# Substitutions in a nanobody against a Bacillaceae phage protein

## The starting design

The target was a phage protein from Bacillaceae, possibly a single domain of it, and the binder was a 126-residue nanobody.

Target sequence: MNEIFTDYGIAIHEKDGRYFYTTDSGWFVSRDVTFEITKAEAEKAQLNAQEAYIILMKYERLGKYKF

Starting nanobody: QVQLQESGGGLVMTGGSLRLSCAVSGRTSNLGVIAWFRQAPGKEREFVSGMILDIDLTYSADSVKDRFTISRDKTKNTVYLQMNSLKPEDTAVYYCAALEGVTLRPKPGESFYDYWGQGTQVTVSS

Predicted complex (target, then binder):
């Protein structure tokens, strides 16, 4: 995987046109989680921390990762 | 390092209000979260309210979320806790804490925090 972005506590990786969002796991367990996002979401997450937070909450609500 | 100094504690009647201040100094550029904790007599220290600095997101324990508000003044490097509708069970030493390292996630566990203030006493009387 190629790390294409890291800022405000997240990282984005790309492999073969697929995009992956990595962040810490949240409230009770200190570990990283990684989940696949769309290209459009990867572009939005790189704009600023607010957009990155919105995407994080979308995937948390969808249950794509757990703490 | 980072130094934290709480102020604004005191004695207040039930139903009253207080505003606590946490003055933050030193190497503050890498701080990700500022939070308030409290410790009542005979109890463990518990999370009260916190702020994720990069996005100004605030979060609070359920027991205080309708009464306490965390805010900050970036120009003074100061974080505030506005405490309204105070109850005797809010009596505690209140601590400010800081987490180094940026994050977008709430951090309610005290073990996450790298720096702690000395505490300020809040006493709510009947």
């Amino acid at each position: 995987m190629n790390e294409i972005f890291t800022d405000y506590g997240i990282a984005i990786h790309e492999k073969d046109g697929r995009y992956f969002y990595t962040t810490d796991s949240g409230w009770f367990v200190s570990r990283d989680v990684t989940f696949e996002i769309t290209k459009a979401e990867a572009e939005k997450a790189q704009l600023n921390a607010q957009e990155a937070y919105i995407i994080l909450m979308k995937y948390e609500r969808l249950g794509k990762y757990k703490f | 390092q980072v130094q934290l100094q709480e102020s604004g504690g005191g004695l207040v009647m039930t139903g009253g209000s207080l505003r606590l201040s946490c003055a933050v100094s030193g190497r503050t550029s890498n701080l990700g979260v500022i939070a308030w904790f409290r410790q009542a007599p005979g109890k463990e220290r518990e999370f009260v309210s916190g702020m994720i600095l990069d996005i100004d997101l605030t979060y609070s324990a359920d027991s205080v979320k309708d009464r306490f508000t965390i805010s900050r003044d970036k120009t003074k490097n100061t974080v505030y806790l506005q405490m309204n509708s105070l109850k005797p069970e809010d009596t505690a030493v209140y601590y400010c804490a800081a987490l180094e390292g940026v994050t977008l996630r709430p951090k309610p566990g005290e073990s996450f925090y790298d720096y702690w203030g000395q505490g300020t006493q809040v006493t709510v009387s009947s």

Residues are numbered sequentially along each chain, not by an antibody scheme. All structures and changes in binding described here were computed, not measured.

The nanobody sat on the target through CDR2 and CDR3. In CDR2, I55 lay against target helix residues A49, Q50 and Y53, and L57 also touched Y53. In CDR3, V102 met target Y8, L104 nestled among target I10, A52 and Y53, and F112 rested on target W27. Binder T103 hydrogen-bonded to target D24, while binder K107 and R105 formed salt bridges with D24 and E60, respectively.

Each candidate was made from the best design so far, called the reference, and compared with it.

## Candidate 1: L57I and V102P

L57I with V102P was predicted to stabilize the complex. In CDR2, I57 kept the leucine's contact with target Y53. In CDR3, P102 touched target G9 as well as Y8, and binder R105 newly reached target F67. Proline may have stiffened the loop in a useful shape, though neither substitution was tested alone. Both were carried into the new reference.

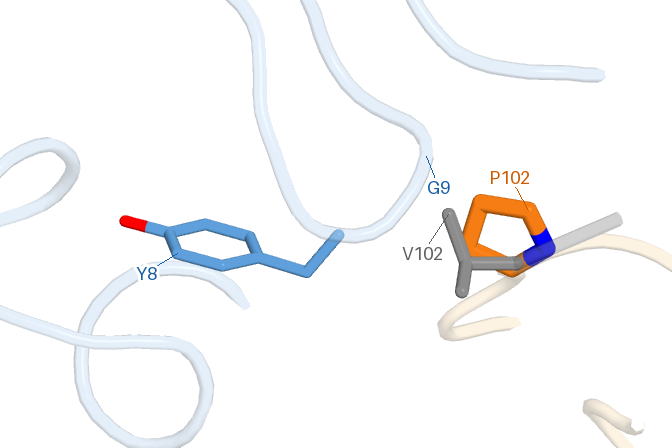
V102P beside target Y8 and G9, with the old side chain gray, the new one orange and target residues blue. Throughout, dashed lines are the polar contacts of just the one model drawn; the discussion ignores those that don't recur across predictions.

## Candidate 2: D54F, I57F and R105E

Combining D54F, I57F and R105E was predicted to destabilize the complex greatly. No reliable pose emerged, so the new contacts were unknown. Binder R105 had hydrogen-bonded to the backbone of target D24 and lain along S25, G26, L56 and F67. Glutamate would bring negative charge near the target's acidic D24 and E60, while the phenylalanines might crowd CDR2. The reference stood.

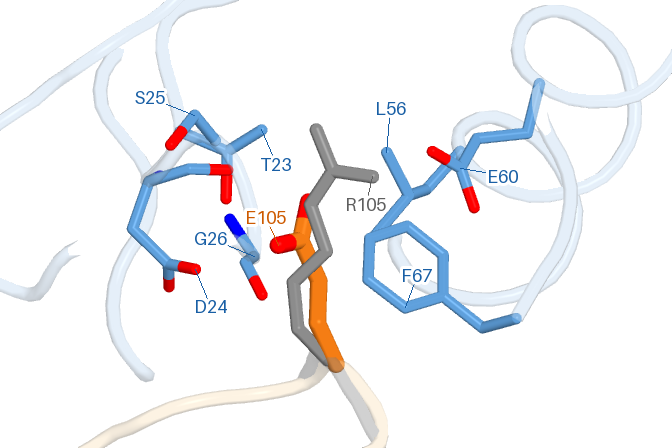
R105E laid onto the earlier pose, near target D24, S25, G26, L56, E60 and F67.

## Candidate 3: P102L and K107R

For P102L with K107R, the prediction was a large destabilization, with no dependable placement of the binder. Leucine gave up the proline ring that had rested on target Y8 and G9. Arginine preserved the charge of binder K107, but its broader tip may have suited the salt bridge with target D24 less well. Neither substitution was kept.

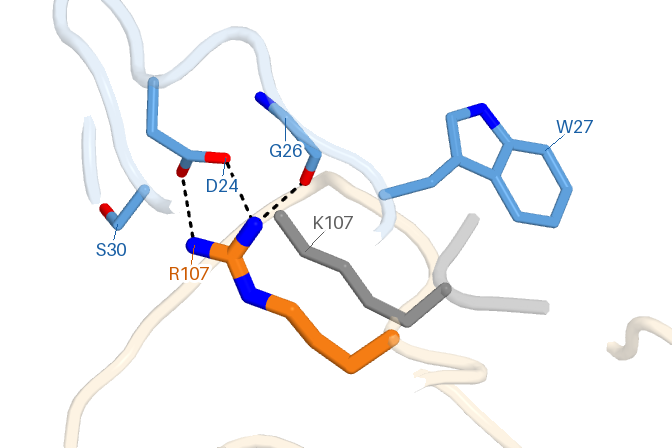
K107R with target D24, G26, W27 and S30.

## Candidate 4: L104I, P106I and F112L

Together, L104I, P106I and F112L were predicted to destabilize the complex severely, and the pose became uncertain. Binder L104 had fitted among target Y8, I10, A52 and Y53, P106 had touched F67, and F112 had covered G26 through V29. All three CDR3 positions stayed hydrophobic, so altered shape or the loss of proline's backbone constraint was a plausible cause. The set was discarded.

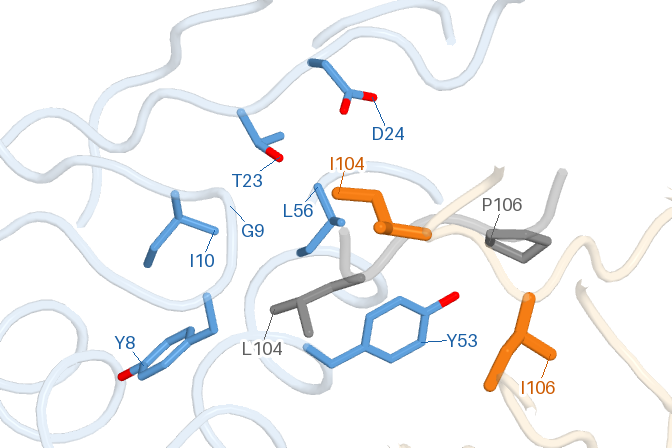
L104I and P106I among target residues including Y8, I10, D24, Y53 and L56.

## Candidate 5: D54L and P102W

D54L and P102W gave a far less stable complex in the prediction, without a trustworthy pose. Binder D54 had only grazed target Y8, A49 and Q50, so its contacts explained little. Tryptophan's rigid bulk may have been hard to fit where binder P102 met target Y8 and G9. The reference was unchanged.

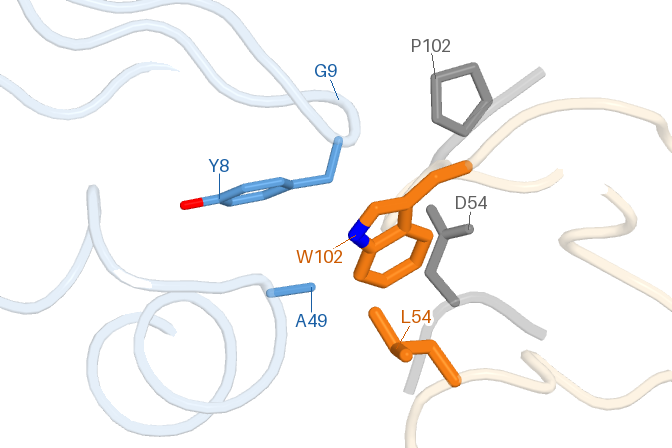
P102W and D54L near target Y8, G9 and A49.

## Candidate 6: T103E, L104I and P106I

The CDR3 substitutions T103E, L104I and P106I were predicted to be strongly destabilizing, leaving the docking unresolved. Glutamate replaced a hydrogen-bond donor to target D24 with a like charge. L104I and P106I had also appeared in candidate 4, which cast suspicion on that pair without separating its members. None was retained.

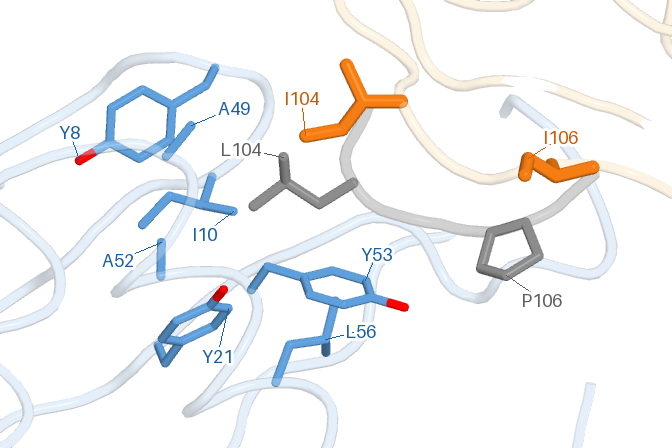
L104I and P106I laid onto the earlier pose, near target Y8, I10, A52, Y53 and L56.

## Candidate 7: D54I and R105K

Pairing D54I with R105K was predicted to destabilize the complex sharply, and no credible pose was found. Lysine kept the positive charge but lacked arginine's reach and flat end, which may have mattered between target D24, L56 and F67. Isoleucine also removed a polar group that might have supported the CDR2 turn. The pair was dropped.

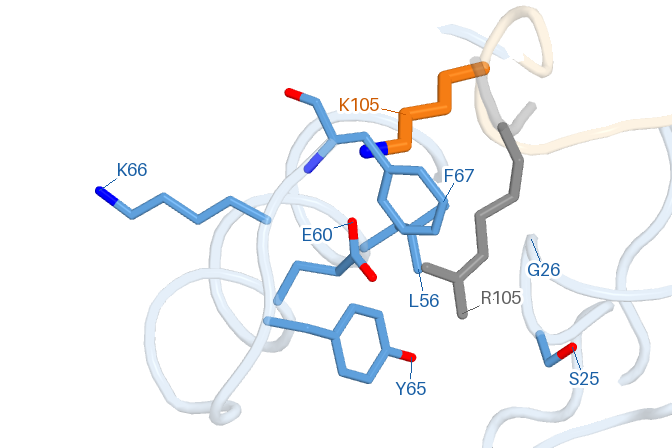
R105K laid onto the earlier pose, beside target S25, G26, L56, E60 and F67.

## Candidate 8: D54F and R105K

With D54F and R105K, predicted stability fell steeply and the binder could not be placed reliably. Offering an aromatic ring near target Y8 and A49, instead of isoleucine, did not rescue the lysine variant. Both this candidate and the previous one removed binder D54 and R105, so either loss could have been responsible. The reference remained.

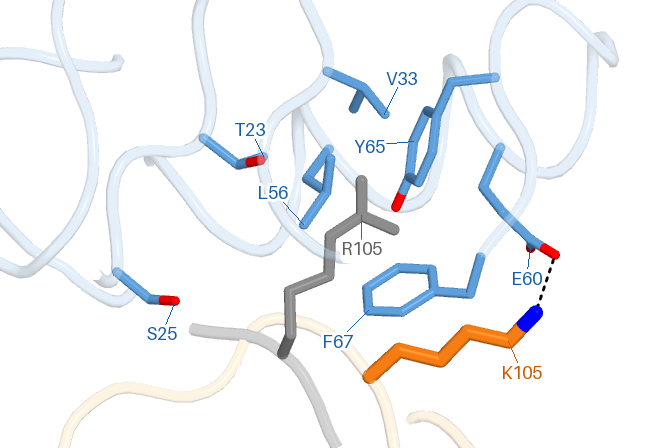
R105K with target S25, L56, E60, Y65 and F67.

## Candidate 9: R105E and K107N

A large destabilization was predicted for R105E with K107N, again without a settled pose. Asparagine could not reproduce the salt bridge from binder K107 to target D24, and glutamate reversed the neighboring charge. CDR3 thus became more negative opposite an acidic patch, a likely source of repulsion. Neither change went forward.

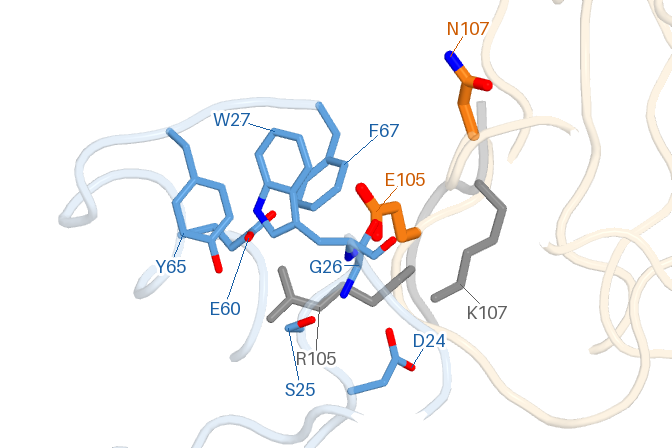
R105E and K107N laid onto the earlier pose, near target D24, S25, G26, W27 and E60.

## Candidate 10: R105Y and P108R

R105Y with P108R was predicted to stabilize the complex. Binder Y105 gave up arginine's contacts with target D24 and S25, kept G26, L56 and F67, and added M57 and E60, hydrogen-bonding to the latter. A ring with a polar tip appeared to suit this partly hydrophobic, partly acidic surface.

Binder position 108 had no consistent target contact before or after, so any contribution was probably indirect. Elsewhere, binder I52 reached target Y53, P106 met M57, and K107 bonded to the S25 backbone. This candidate became the reference.

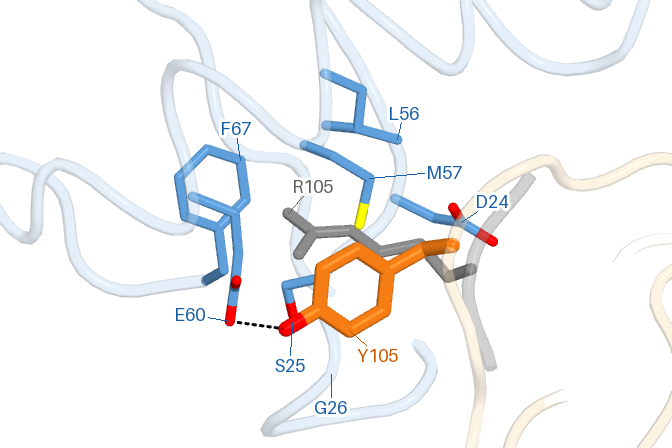
R105Y among target D24, S25, G26, L56, M57, E60 and F67.

## Candidate 11: I55G, L104K and F112S

Introducing I55G, L104K and F112S was predicted to destabilize the complex heavily, and the pose was indeterminate. Glycine removed the side chain lying on target A49, Q50 and Y53, and serine removed the ring covering the target's W27 loop. Lysine put a charge into the hydrophobic pocket around target I10 and A52. Any of these could have been costly, and all were discarded.

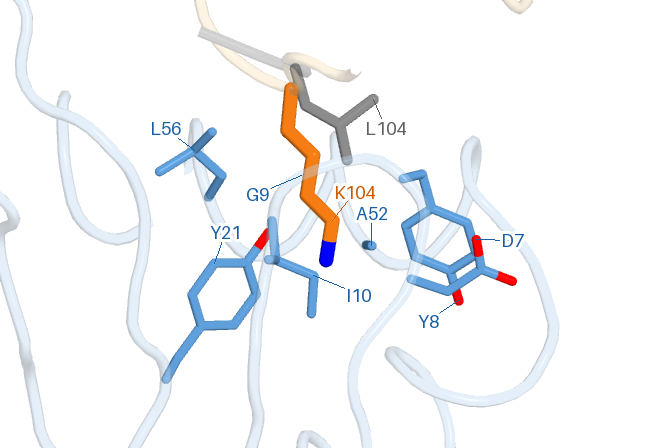
L104K laid onto the earlier pose, near target Y8, I10, Y21, A52 and L56.

## Candidate 12: P102R and Y105R

P102R with Y105R left predicted stability about unchanged. Binder R102 kept target Y8, lost G9 and formed a salt bridge with D7. Restored R105 traded target M57 and F67 for D24 and S25, and made a salt bridge with E60. Binder P106 shifted from target M57 to W27, while the I52 contact and K107's bond to target S25 disappeared. Gains and losses apparently balanced, so the reference kept P102 and Y105.

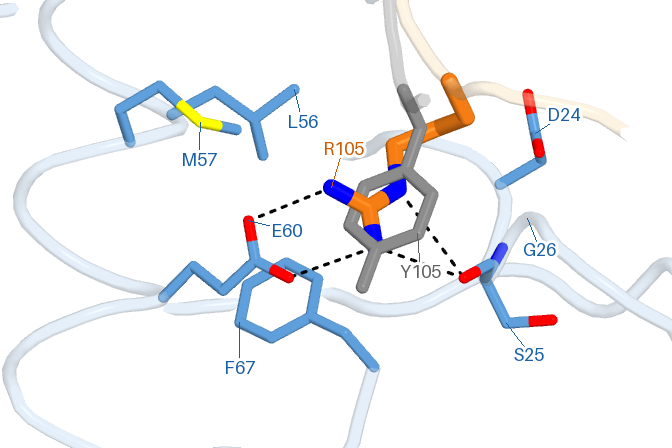
Y105R with target D24, S25, G26, L56, M57, E60 and F67.

## Candidate 13: N30S, V33I and F112L

A more stable complex was predicted for N30S, V33I and F112L. The two CDR1 positions made no lasting target contact in either form. Binder L112 sat farther along the target loop than phenylalanine had, leaving G26 and W27, keeping F28 and V29, and reaching target S30.

Binder Y105 gained target S25 and W27, and K107 bonded to the G26 backbone, although binder I52 and P106 lost contacts and T103 lost its bond to target D24. The smaller leucine may have let CDR3 resettle, but its effect was not isolated. Its presence here suggested that F112L alone did not explain candidate 4. All three substitutions entered the reference.

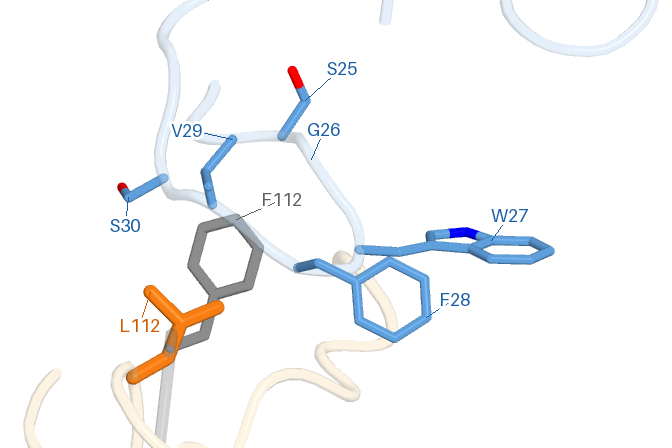
F112L along target S25, G26, W27, F28, V29 and S30.

## Candidate 14: D54Y and L112I

D54Y with L112I was predicted to destabilize the complex substantially, yielding no reliable pose. Isoleucine branches closer to the backbone than leucine and may have fitted poorly against target F28, V29 and S30. As with the earlier replacements of binder D54, its faint contacts offered no explanation, though a role in shaping CDR2 was possible. The pair was set aside.

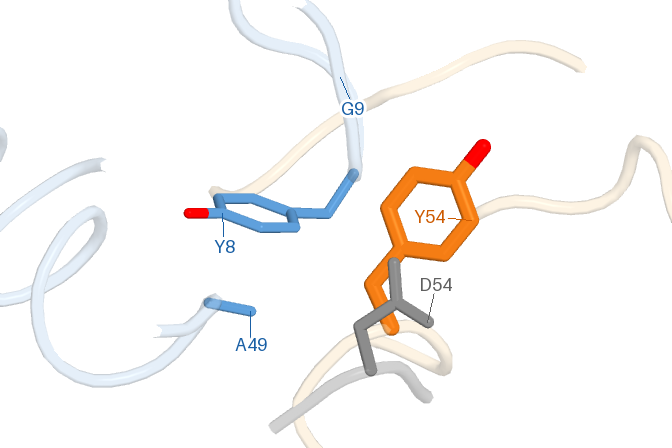
D54Y beside target Y8, G9 and A49.

## Candidate 15: L104V and R108Y

The prediction for L104V with R108Y was a major destabilization and an uncertain pose. Valine may have been too short for the pocket formed by target Y8, I10, A52 and Y53. In the current reference, binder R108 lay against target W27 and F28 and shared a backbone hydrogen bond with W27, an arrangement tyrosine could have disturbed. Neither was adopted.

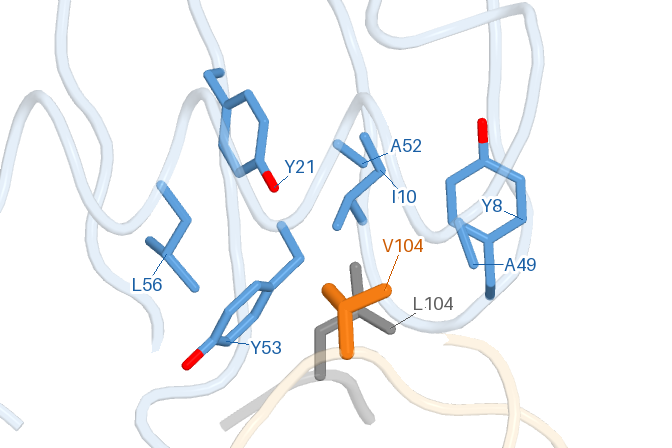
L104V among target Y8, I10, Y21, A49, A52, Y53 and L56.

## Candidate 16: K107L and L112Y

K107L and L112Y were predicted to destabilize the complex greatly, with no convincing pose. Leucine could supply neither lysine's salt bridge to target D24 nor side-chain hydrogen bonds to the S25 and G26 backbone. Tyrosine added bulk and a hydroxyl near target F28 and V29, though phenylalanine had fitted there earlier. The reference was retained.

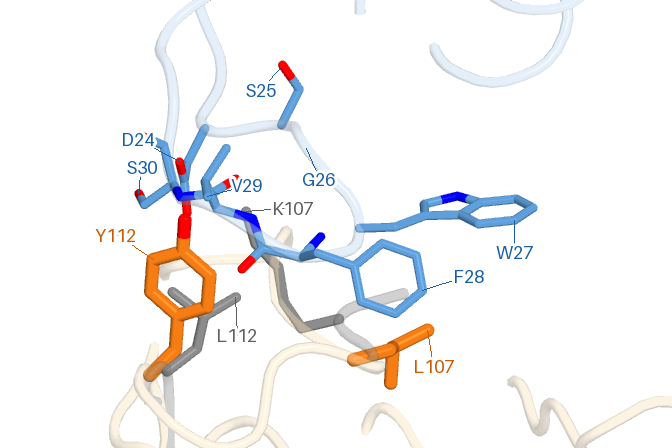
L112Y and K107L laid onto the earlier pose, along target D24 through S30.

## The final design

Candidate 13 was the best overall, carrying N30S, V33I, L57I, V102P, R105Y, P108R and F112L. Its complex was predicted to be far more stable than the starting one, and its interface was modelled with confidence.

Final nanobody: QVQLQESGGGLVMTGGSLRLSCAVSGRTSSLGIIAWFRQAPGKEREFVSGMILDIDITYSADSVKDRFTISRDKTKNTVYLQMNSLKPEDTAVYYCAALEGPTLYPKRGESLYDYWGQGTQVTVSS

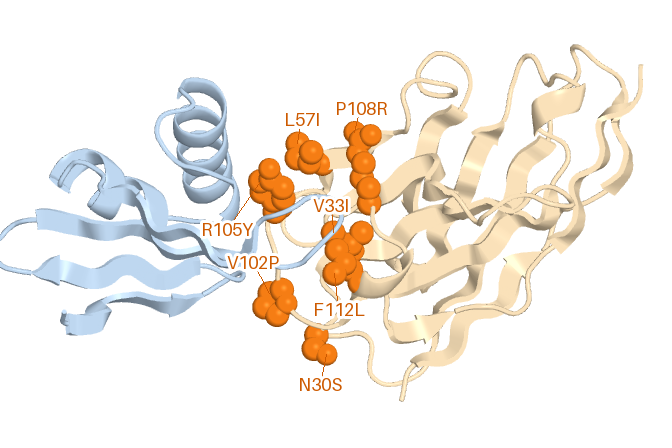
The final complex, with the target pale blue, the binder pale orange and side chains that differ from the start as orange spheres.

## What this target wants from a binder

The predictions favored hydrophobic side chains against the target helix and its neighboring pocket: binder I55 and I57 on target Y53, and L104 among Y8, I10, A52 and Y53. At binder position 102, proline suited target Y8 and G9, and arginine reaching D7 was a workable alternative.

Near the target's acidic residues, they favored lysine at binder 107 for D24, and tyrosine or arginine at 105 to span L56 and bond with E60. Along the target's W27 loop, the final design used backbone hydrogen bonds from binder R108 and G109, with leucine at 112 against F28 and V29.

The predictions disfavored candidates that put negative charge near target D24 and E60, replaced binder D54 with a hydrophobic or aromatic residue, or altered L104, P106 or K107, even conservatively. Because substitutions always came in groups, these warnings apply to the combinations tried, and no single residue was shown to be indispensable.